An arginine on one helix of bacterial dihydrofolate reductase offers a binder two kinds of chemistry: a charged tip for salt bridges and a long aliphatic stem for packing. Beside it lies a largely nonpolar patch, bordered by loops. Our binder against this site is an 85-residue helical miniprotein. All structures here are models, and every binding outcome is a prediction drawn from them, not a measurement.

Target sequence: MPLSLIAAVSDNNCIGKKGRLPWHIPEDMQHFRDLTLGKPVLMGRKTWESIPDKFRPLPQRTNMVITRQADYPAPGGVERYAAIDEAIAAHPDEEIMIIGGADIYRQTIDRADRLYITHVHQIVDGDAFFPEINPQQWEPTERESRGNFEFVTYARI

Starting binder sequence: SNLFDELNVDDYIELMEFIKKEFPERAEEAEKIIELLKKDKKKLGAKEPPSEETKEAVYKLMGEMGPASIVALDKMEEIVKRKNQ

Predicted starting complex, target first:
Amino acid sequence: MPLSLIAAVSDNNCIGKKGRLPWHIPEDMQHFRDLTLGKPVLMGRKTWESIPDKFRPLPQRTNMVITRQADYPAPGGVERYAAIDEAIAAHPDEEIMIIGGADIYRQTIDRADRLYITHVHQIVDGDAFFPEINPQQWEPTERESRGNFEFVTYARI
Amino acid sequence: SNLFDELNVDDYIELMEFIKKEFPERAEEAEKIIELLKKDKKKLGAKEPPSEETKEAVYKLMGEMGPASIVALDKMEEIVKRKNQ
Repeated sequence: MPLSLIAAVSDNNCIGKKGRLPWHIPEDMQHFRDLTLGKPVLMGRKTWESIPDKFRPLPQRTNMVITRQADYPAPGGVERYAAIDEAIAAHPDEEIMIIGGADIYRQTIDRADRLYITHVHQIVDGDAFFPEINPQQWEPTERESRGNFEFVTYARI
Repeated sequence: SNLFDELNVDDYIELMEFIKKEFPERAEEAEKIIELLKKDKKKLGAKEPPSEETKEAVYKLMGEMGPASIVALDKMEEIVKRKNQ
């Protein structure tokens, strides 16, 4: 089953600043919800902690958190893994949606099968970045322009 | 389809009351948007889309909620489905 990354990325590869998104795009909020619904979502500890406690785990999705803290507290039903390979091996028959942050994207992009990228046509001064999408490795298979942003699905060549 | 374009002023008031109740750290911001919606209701009507100013305020609030915005989007879908029954 495919390993997929989903991210909204500025023209200068920014995905965030101080744990927050630097844009407010309603269609992207809905896009994220629709693409992740019913699928395992994999995230680093910082991304997990950015979700208010009352609203984590994200509903209708198996939430998987990468942390090296063996005793990290997690609510029932949330899966915790020390390494990304363990999380992937636990769900061999499901599309795993990697939802961030920057460290997790960097560790996984070279082994991913699909990228769901929202290209936000802004230059943003931030502190978290998406790794390079190498055109020798990734080809767009679907593109939907919305003017100031576009949704692009990439498949591995 | 875009759930945000399917809601009228009264629907947005319902959404903001839900956010105020369920997201206490956002309650002050949600209340400010409810006041904008009340002005929109008087000027435009309860069954009309809200002003662009009010919609932009909603977008900002929900964007700052990050992935938790899924919860608000689920509420929006509930409102839309109820209207279509």

That arginine is the target's Arg33. At the start, the binder's fourth helix pairs Asp74 and Glu77 with it and lays Pro67, Ile70, Val71 and Leu73 across the neighboring surface. The binder's N-terminal loop meets target Pro26 and Gln30, its third helix runs past His24 and Met29, and its Glu22 reaches target Lys54. Substitutions always refer to the binder, and each mutant is built on and compared with the running best, initially the starting design.

E22H+E77Y is predicted to destabilize the complex severely. Binder Glu22 had a salt bridge and a backbone hydrogen bond with target Lys54 and rested on Phe55; histidine hardly reaches either. Tyr77 trades the salt bridge with target Arg33 for packing against it and hydrogen bonds to Gln30 and Asp34. Binder Glu25 takes over Lys54, and Asp74 bonds to target Gln60. These new contacts apparently cannot repay the lost ones, though we cannot divide the blame between the substitutions.

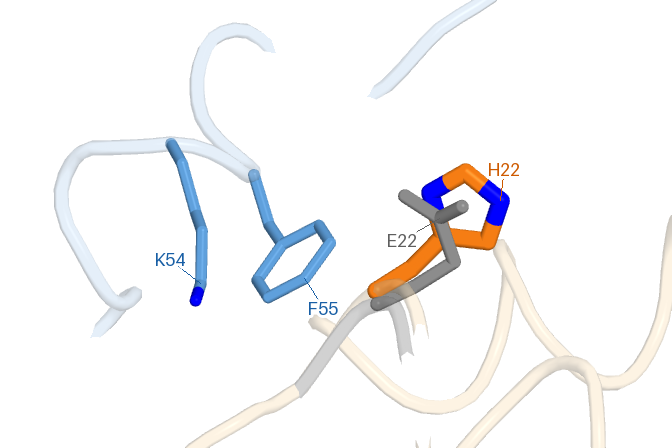
E22H beside target Lys54 and Phe55, with the old side chain in gray, the new one in orange and target residues in blue. Throughout, dashed lines are the polar contacts of just the one model drawn; the text follows the consensus of the predictions, so the two can differ.

G63S scores above the starting design and becomes the running best. Glycine in the binder's third helix only grazed target His24 and Met29. Serine rests against His24 and hydrogen-bonds to the backbone of Trp23. A small hydroxyl group probably suits this spot because it can reach the loop's main chain without demanding much room.

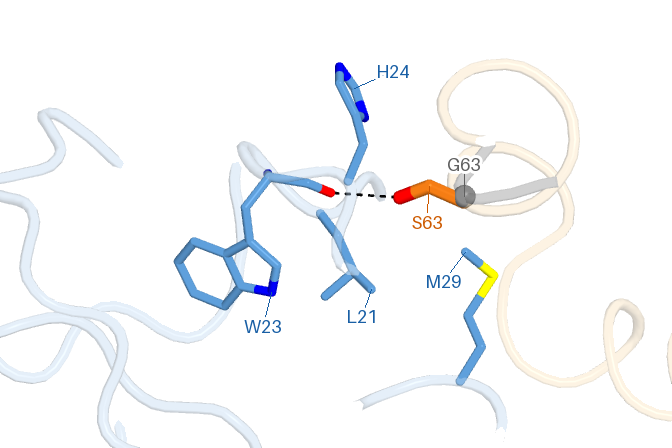
G63S with target Leu21, Trp23, His24 and Met29.

With L3N, the design scores below the running best. Binder Leu3 lay against target Gln30 and made a backbone hydrogen bond to it. Asparagine keeps only a faint contact, and binder Ser1 loses its own bond to Gln30. The leucine's packing seems to position the N-terminal loop for backbone bonding, so a polar target residue need not call for a polar partner. Leu3 stays.

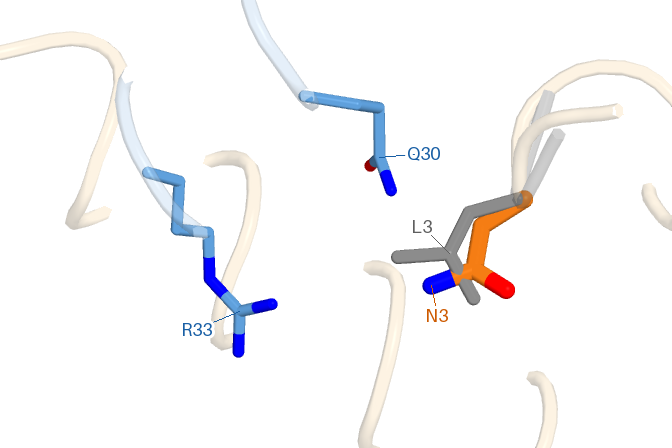
L3N with target Gln30 and Arg33.

S1L leaves predicted stability essentially unchanged. Leucine makes the same backbone hydrogen bond to target Gln30 as serine, and a main-chain interaction can plausibly tolerate either side chain. Ser1 is retained.

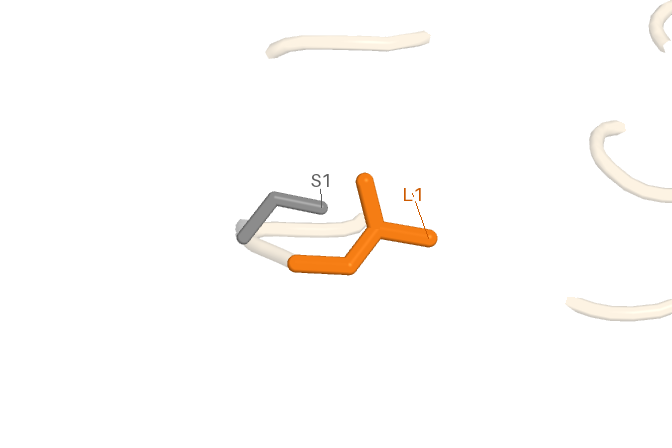
S1L, with no target residue near enough to be drawn.

K38E scores level with the running best and is not kept. Neither lysine nor glutamate at this position in the binder's second helix makes a lasting contact with the target, which likely explains why reversing the charge matters so little.

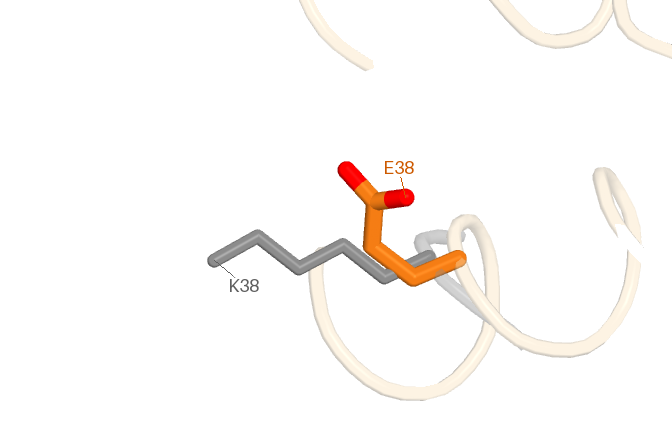
K38E, with no target residue within drawing range.

S69N is predicted to stabilize the complex and joins G63S in the running best. Binder Ser69 scarcely reached target Met29, whereas the slightly longer asparagine packs against it. No new hydrogen bond appears, so the gain probably comes from filling space beside the methionine.

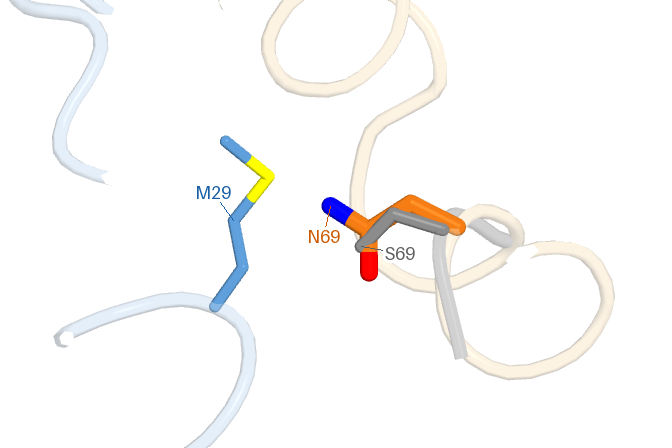
S69N next to target Met29.

I70F scores below the running best, so isoleucine stays. Binder Ile70 sat among target Phe32, Arg33, Pro59 and Arg61. Phenylalanine exchanges Pro59 for Leu58, while binder Asn69 loses Met29 and Val71 loses Pro59. Binder Ala68 does gain Phe55, and Glu22 a backbone bond to Lys54. The pattern suggests that the ring is too bulky and shifts the helix at its neighbors' expense.

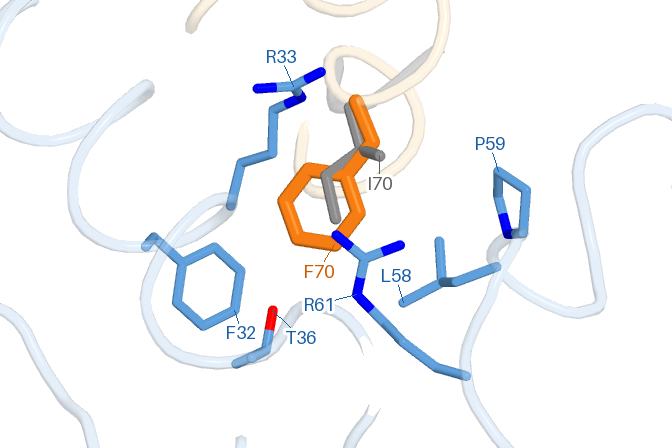
I70F among target Phe32, Arg33, Thr36, Leu58, Pro59 and Arg61.

For I70V, the prediction is no real change. Valine gives up target Pro59 but still touches Phe32, Arg33 and Arg61. This pocket seems to accept a smaller branched hydrophobic residue more readily than a larger aromatic one. With nothing gained, Ile70 remains.

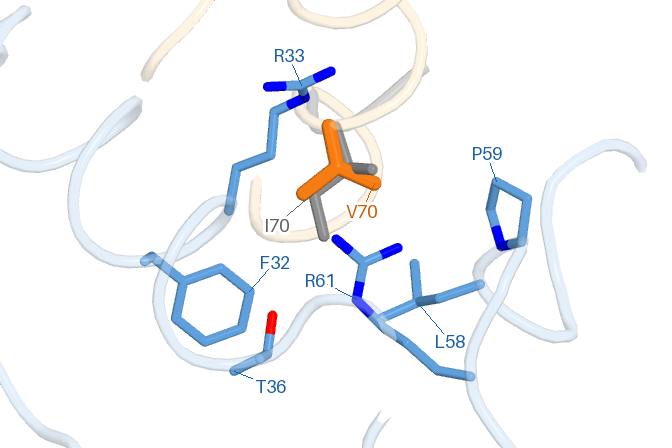
I70V among target Phe32, Arg33, Thr36, Leu58, Pro59 and Arg61.

Together, E22T+Y59F are predicted to destabilize the complex, and both are dropped. Binder Thr22 still touches target Phe55 and makes a backbone hydrogen bond to Lys54, but cannot form the salt bridge. Binder Tyr59 lay against both His24 and Pro26 in the running best; phenylalanine keeps only Pro26. Binder Val71 also loses Phe55. Both mutants lacking Glu22 fare worse, which hints that its charge matters, but each carries another substitution that could be responsible.

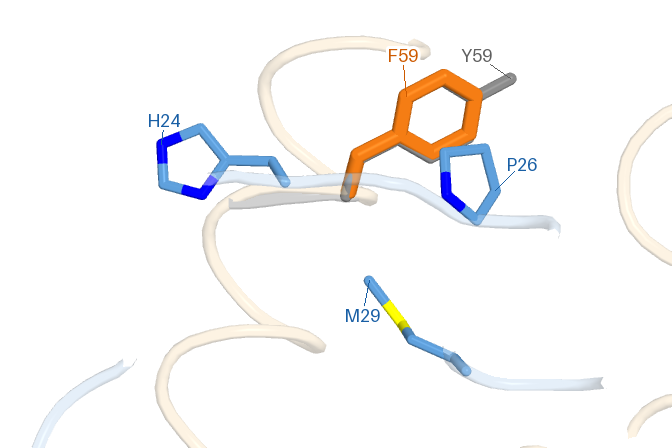
Y59F with target His24, Pro26 and Met29.

F4Q scores below the running best and is set aside. Glutamine touches target Pro26 just as phenylalanine did, and binder Glu56 even gains a hydrogen bond to His24, so the contacts alone do not explain the drop. One possibility is that an aromatic face packs against a proline ring better than a flexible amide does.

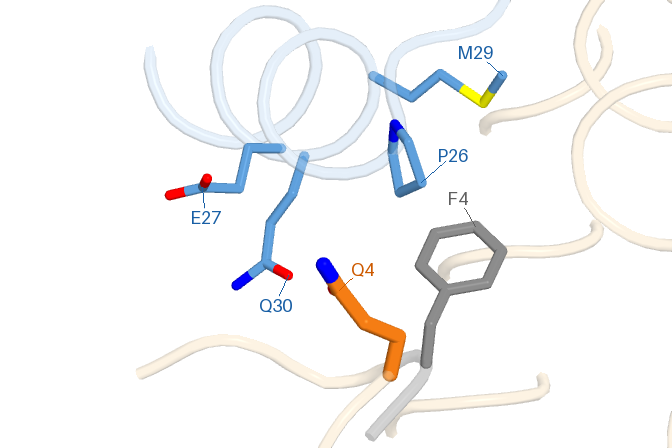
F4Q with target Pro26, Glu27, Met29 and Gln30.

N2L+P67L is predicted to stabilize the complex, and the pair is carried forward. Binder Asn2 only brushed target Glu27 and Gln30; leucine settles against both and against Pro26. In the fourth helix, where Pro67 touched target Leu58, Leu67 reaches Phe32 and Ile51. Binder Ala68 gains Phe55, and Ile70 exchanges Arg33 for Leu58. Both leucines plausibly bury more nonpolar surface, but neither is tested alone, so the credit belongs to the pair.

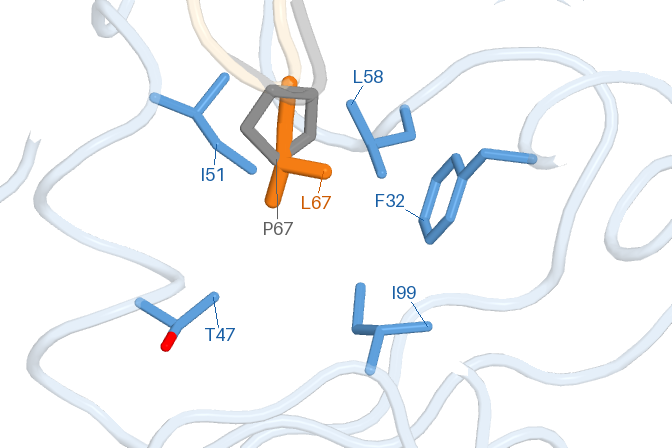
P67L with target Phe32, Thr47, Ile51, Leu58 and Ile99.

E64Q scores about the same as the running best and is not adopted. Binder Glu64 made a backbone hydrogen bond to target Arg20, and glutamine packs against that residue instead. Binder Glu56 and Tyr59 pick up contacts with His24. The glutamate had no salt bridge to lose, which may be why its charge is dispensable.

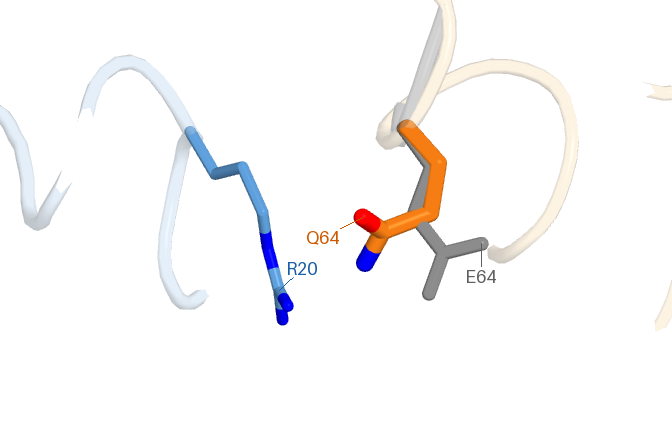
E64Q beside target Arg20.

E64D makes no appreciable difference to predicted stability, and Glu64 stays. Aspartate preserves the charge but loses the backbone bond and is left almost out of touch with target Arg20. Taken with the glutamine result, this suggests that the Arg20 contact contributes little.

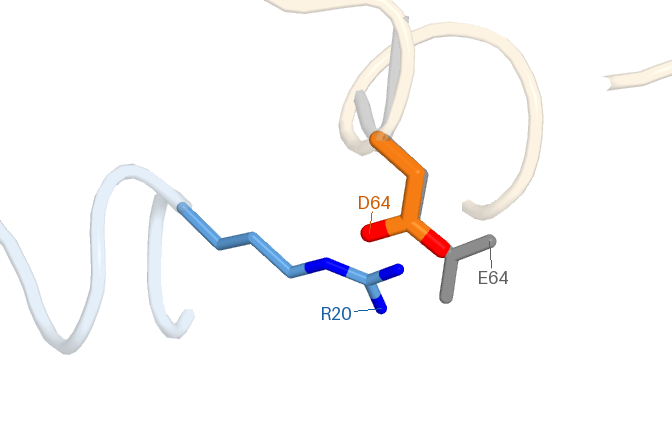
E64D beside target Arg20.

I70E scores far below the running best and is discarded. Glutamate forms salt bridges with target Arg33 and Arg61, touches Arg33 and keeps Leu58, but gives up the isoleucine's packing on Phe32 and Pro59. Binder Leu2 also loses Pro26. The likely lesson is that stripping water from a carboxylate in a partly nonpolar pocket costs more than the salt bridges return, especially with binder Asp74 and Glu77 already serving Arg33.

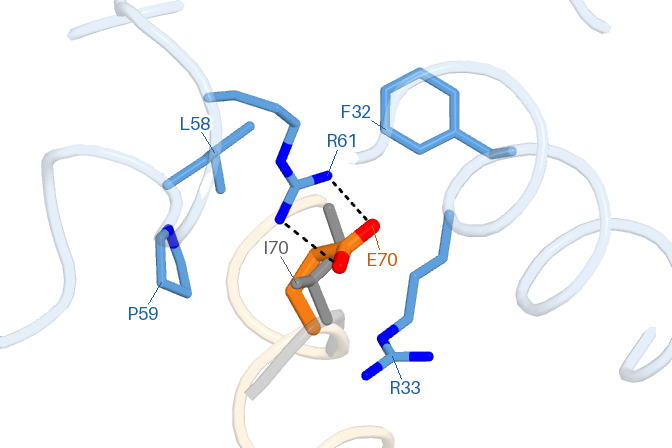
I70E among target Phe32, Arg33, Leu58, Pro59 and Arg61.

With K60N, the score holds about steady, and Lys60 is retained. The binder's lysine lay against target His24, which asparagine only skims. Binder Glu56 gains a hydrogen bond to that histidine and Tyr59 packs against it, so the neighbors may compensate, or the lysine contact may simply be minor.

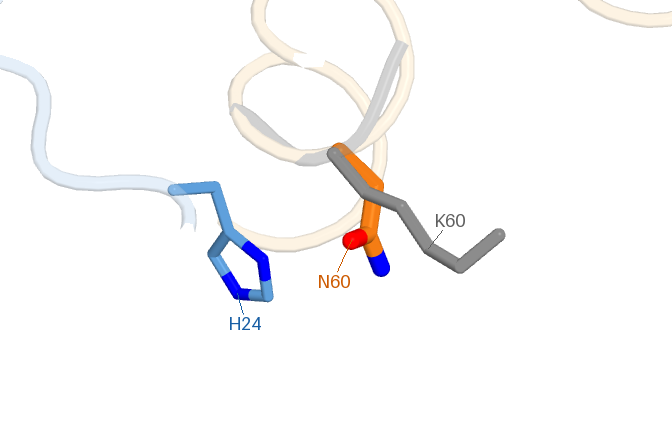
K60N next to target His24.

N69Y+I70Q is predicted to destabilize the complex and is not kept. Binder Tyr69 preserves the contact with target Met29 and adds Leu21. Gln70 keeps Phe32 and Leu58, adds Arg33 and hydrogen-bonds to Arg61, but loses Pro59. Elsewhere, binder Glu56 and Tyr59 gain His24 and Ser63 bonds main chain to main chain with Leu21, while Leu2 loses Pro26 and Ala68 loses Phe55. A penalty for a polar group at position 70 would fit the glutamate result, but the bulky tyrosine may also contribute.

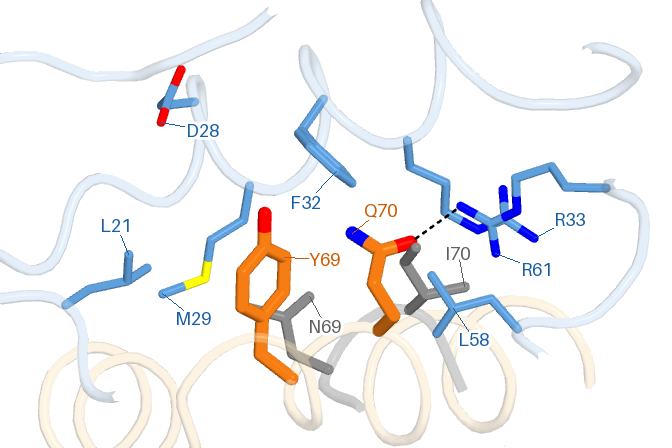
N69Y+I70Q with target Leu21, Asp28, Met29, Phe32, Arg33, Leu58 and Arg61.

The best design overall is N2L+G63S+P67L+S69N. It scores far above the starting design, and its interface is predicted with confidence.

Final binder sequence: SLLFDELNVDDYIELMEFIKKEFPERAEEAEKIIELLKKDKKKLGAKEPPSEETKEAVYKLMSEMGLANIVALDKMEEIVKRKNQ

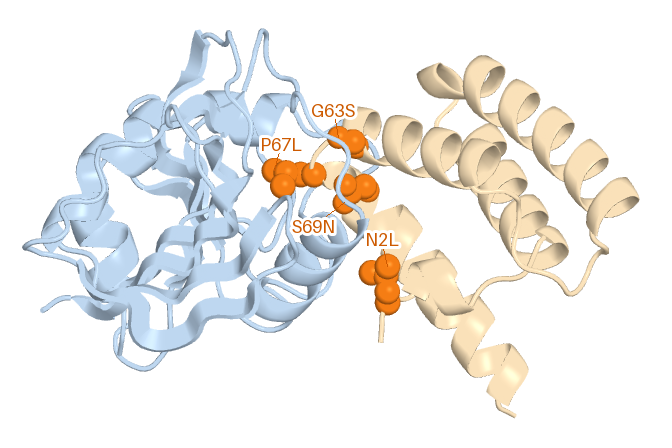
The whole final complex, with the target in pale blue, the binder in pale orange and the side chains that differ from the start as orange spheres.

Against this target, the predictions favor a well-fitted, mostly aliphatic face on the binder's fourth helix. Position 70 suits isoleucine or valine against target Phe32 and its neighbors. Asparagine at 69 improves on serine beside target Met29, and serine at 63 supplies a small hydrogen-bonding group for the Trp23 backbone. The N-terminal loop does best with Leu3 on target Gln30 and Phe4 on Pro26, and leucines at 2 and 67 are favored as a pair.

Acidic residues appear best placed at the rim, with binder Asp74 and Glu77 facing target Arg33 and Glu22 facing Lys54, though none is tested in isolation. Positions 1, 38, 60 and 64 tolerate the substitutions tried. The predictions argue against polar amides at 3 and 4, an aromatic ring at 70 and, most strongly, a carboxylate at 70, however inviting the nearby arginines look.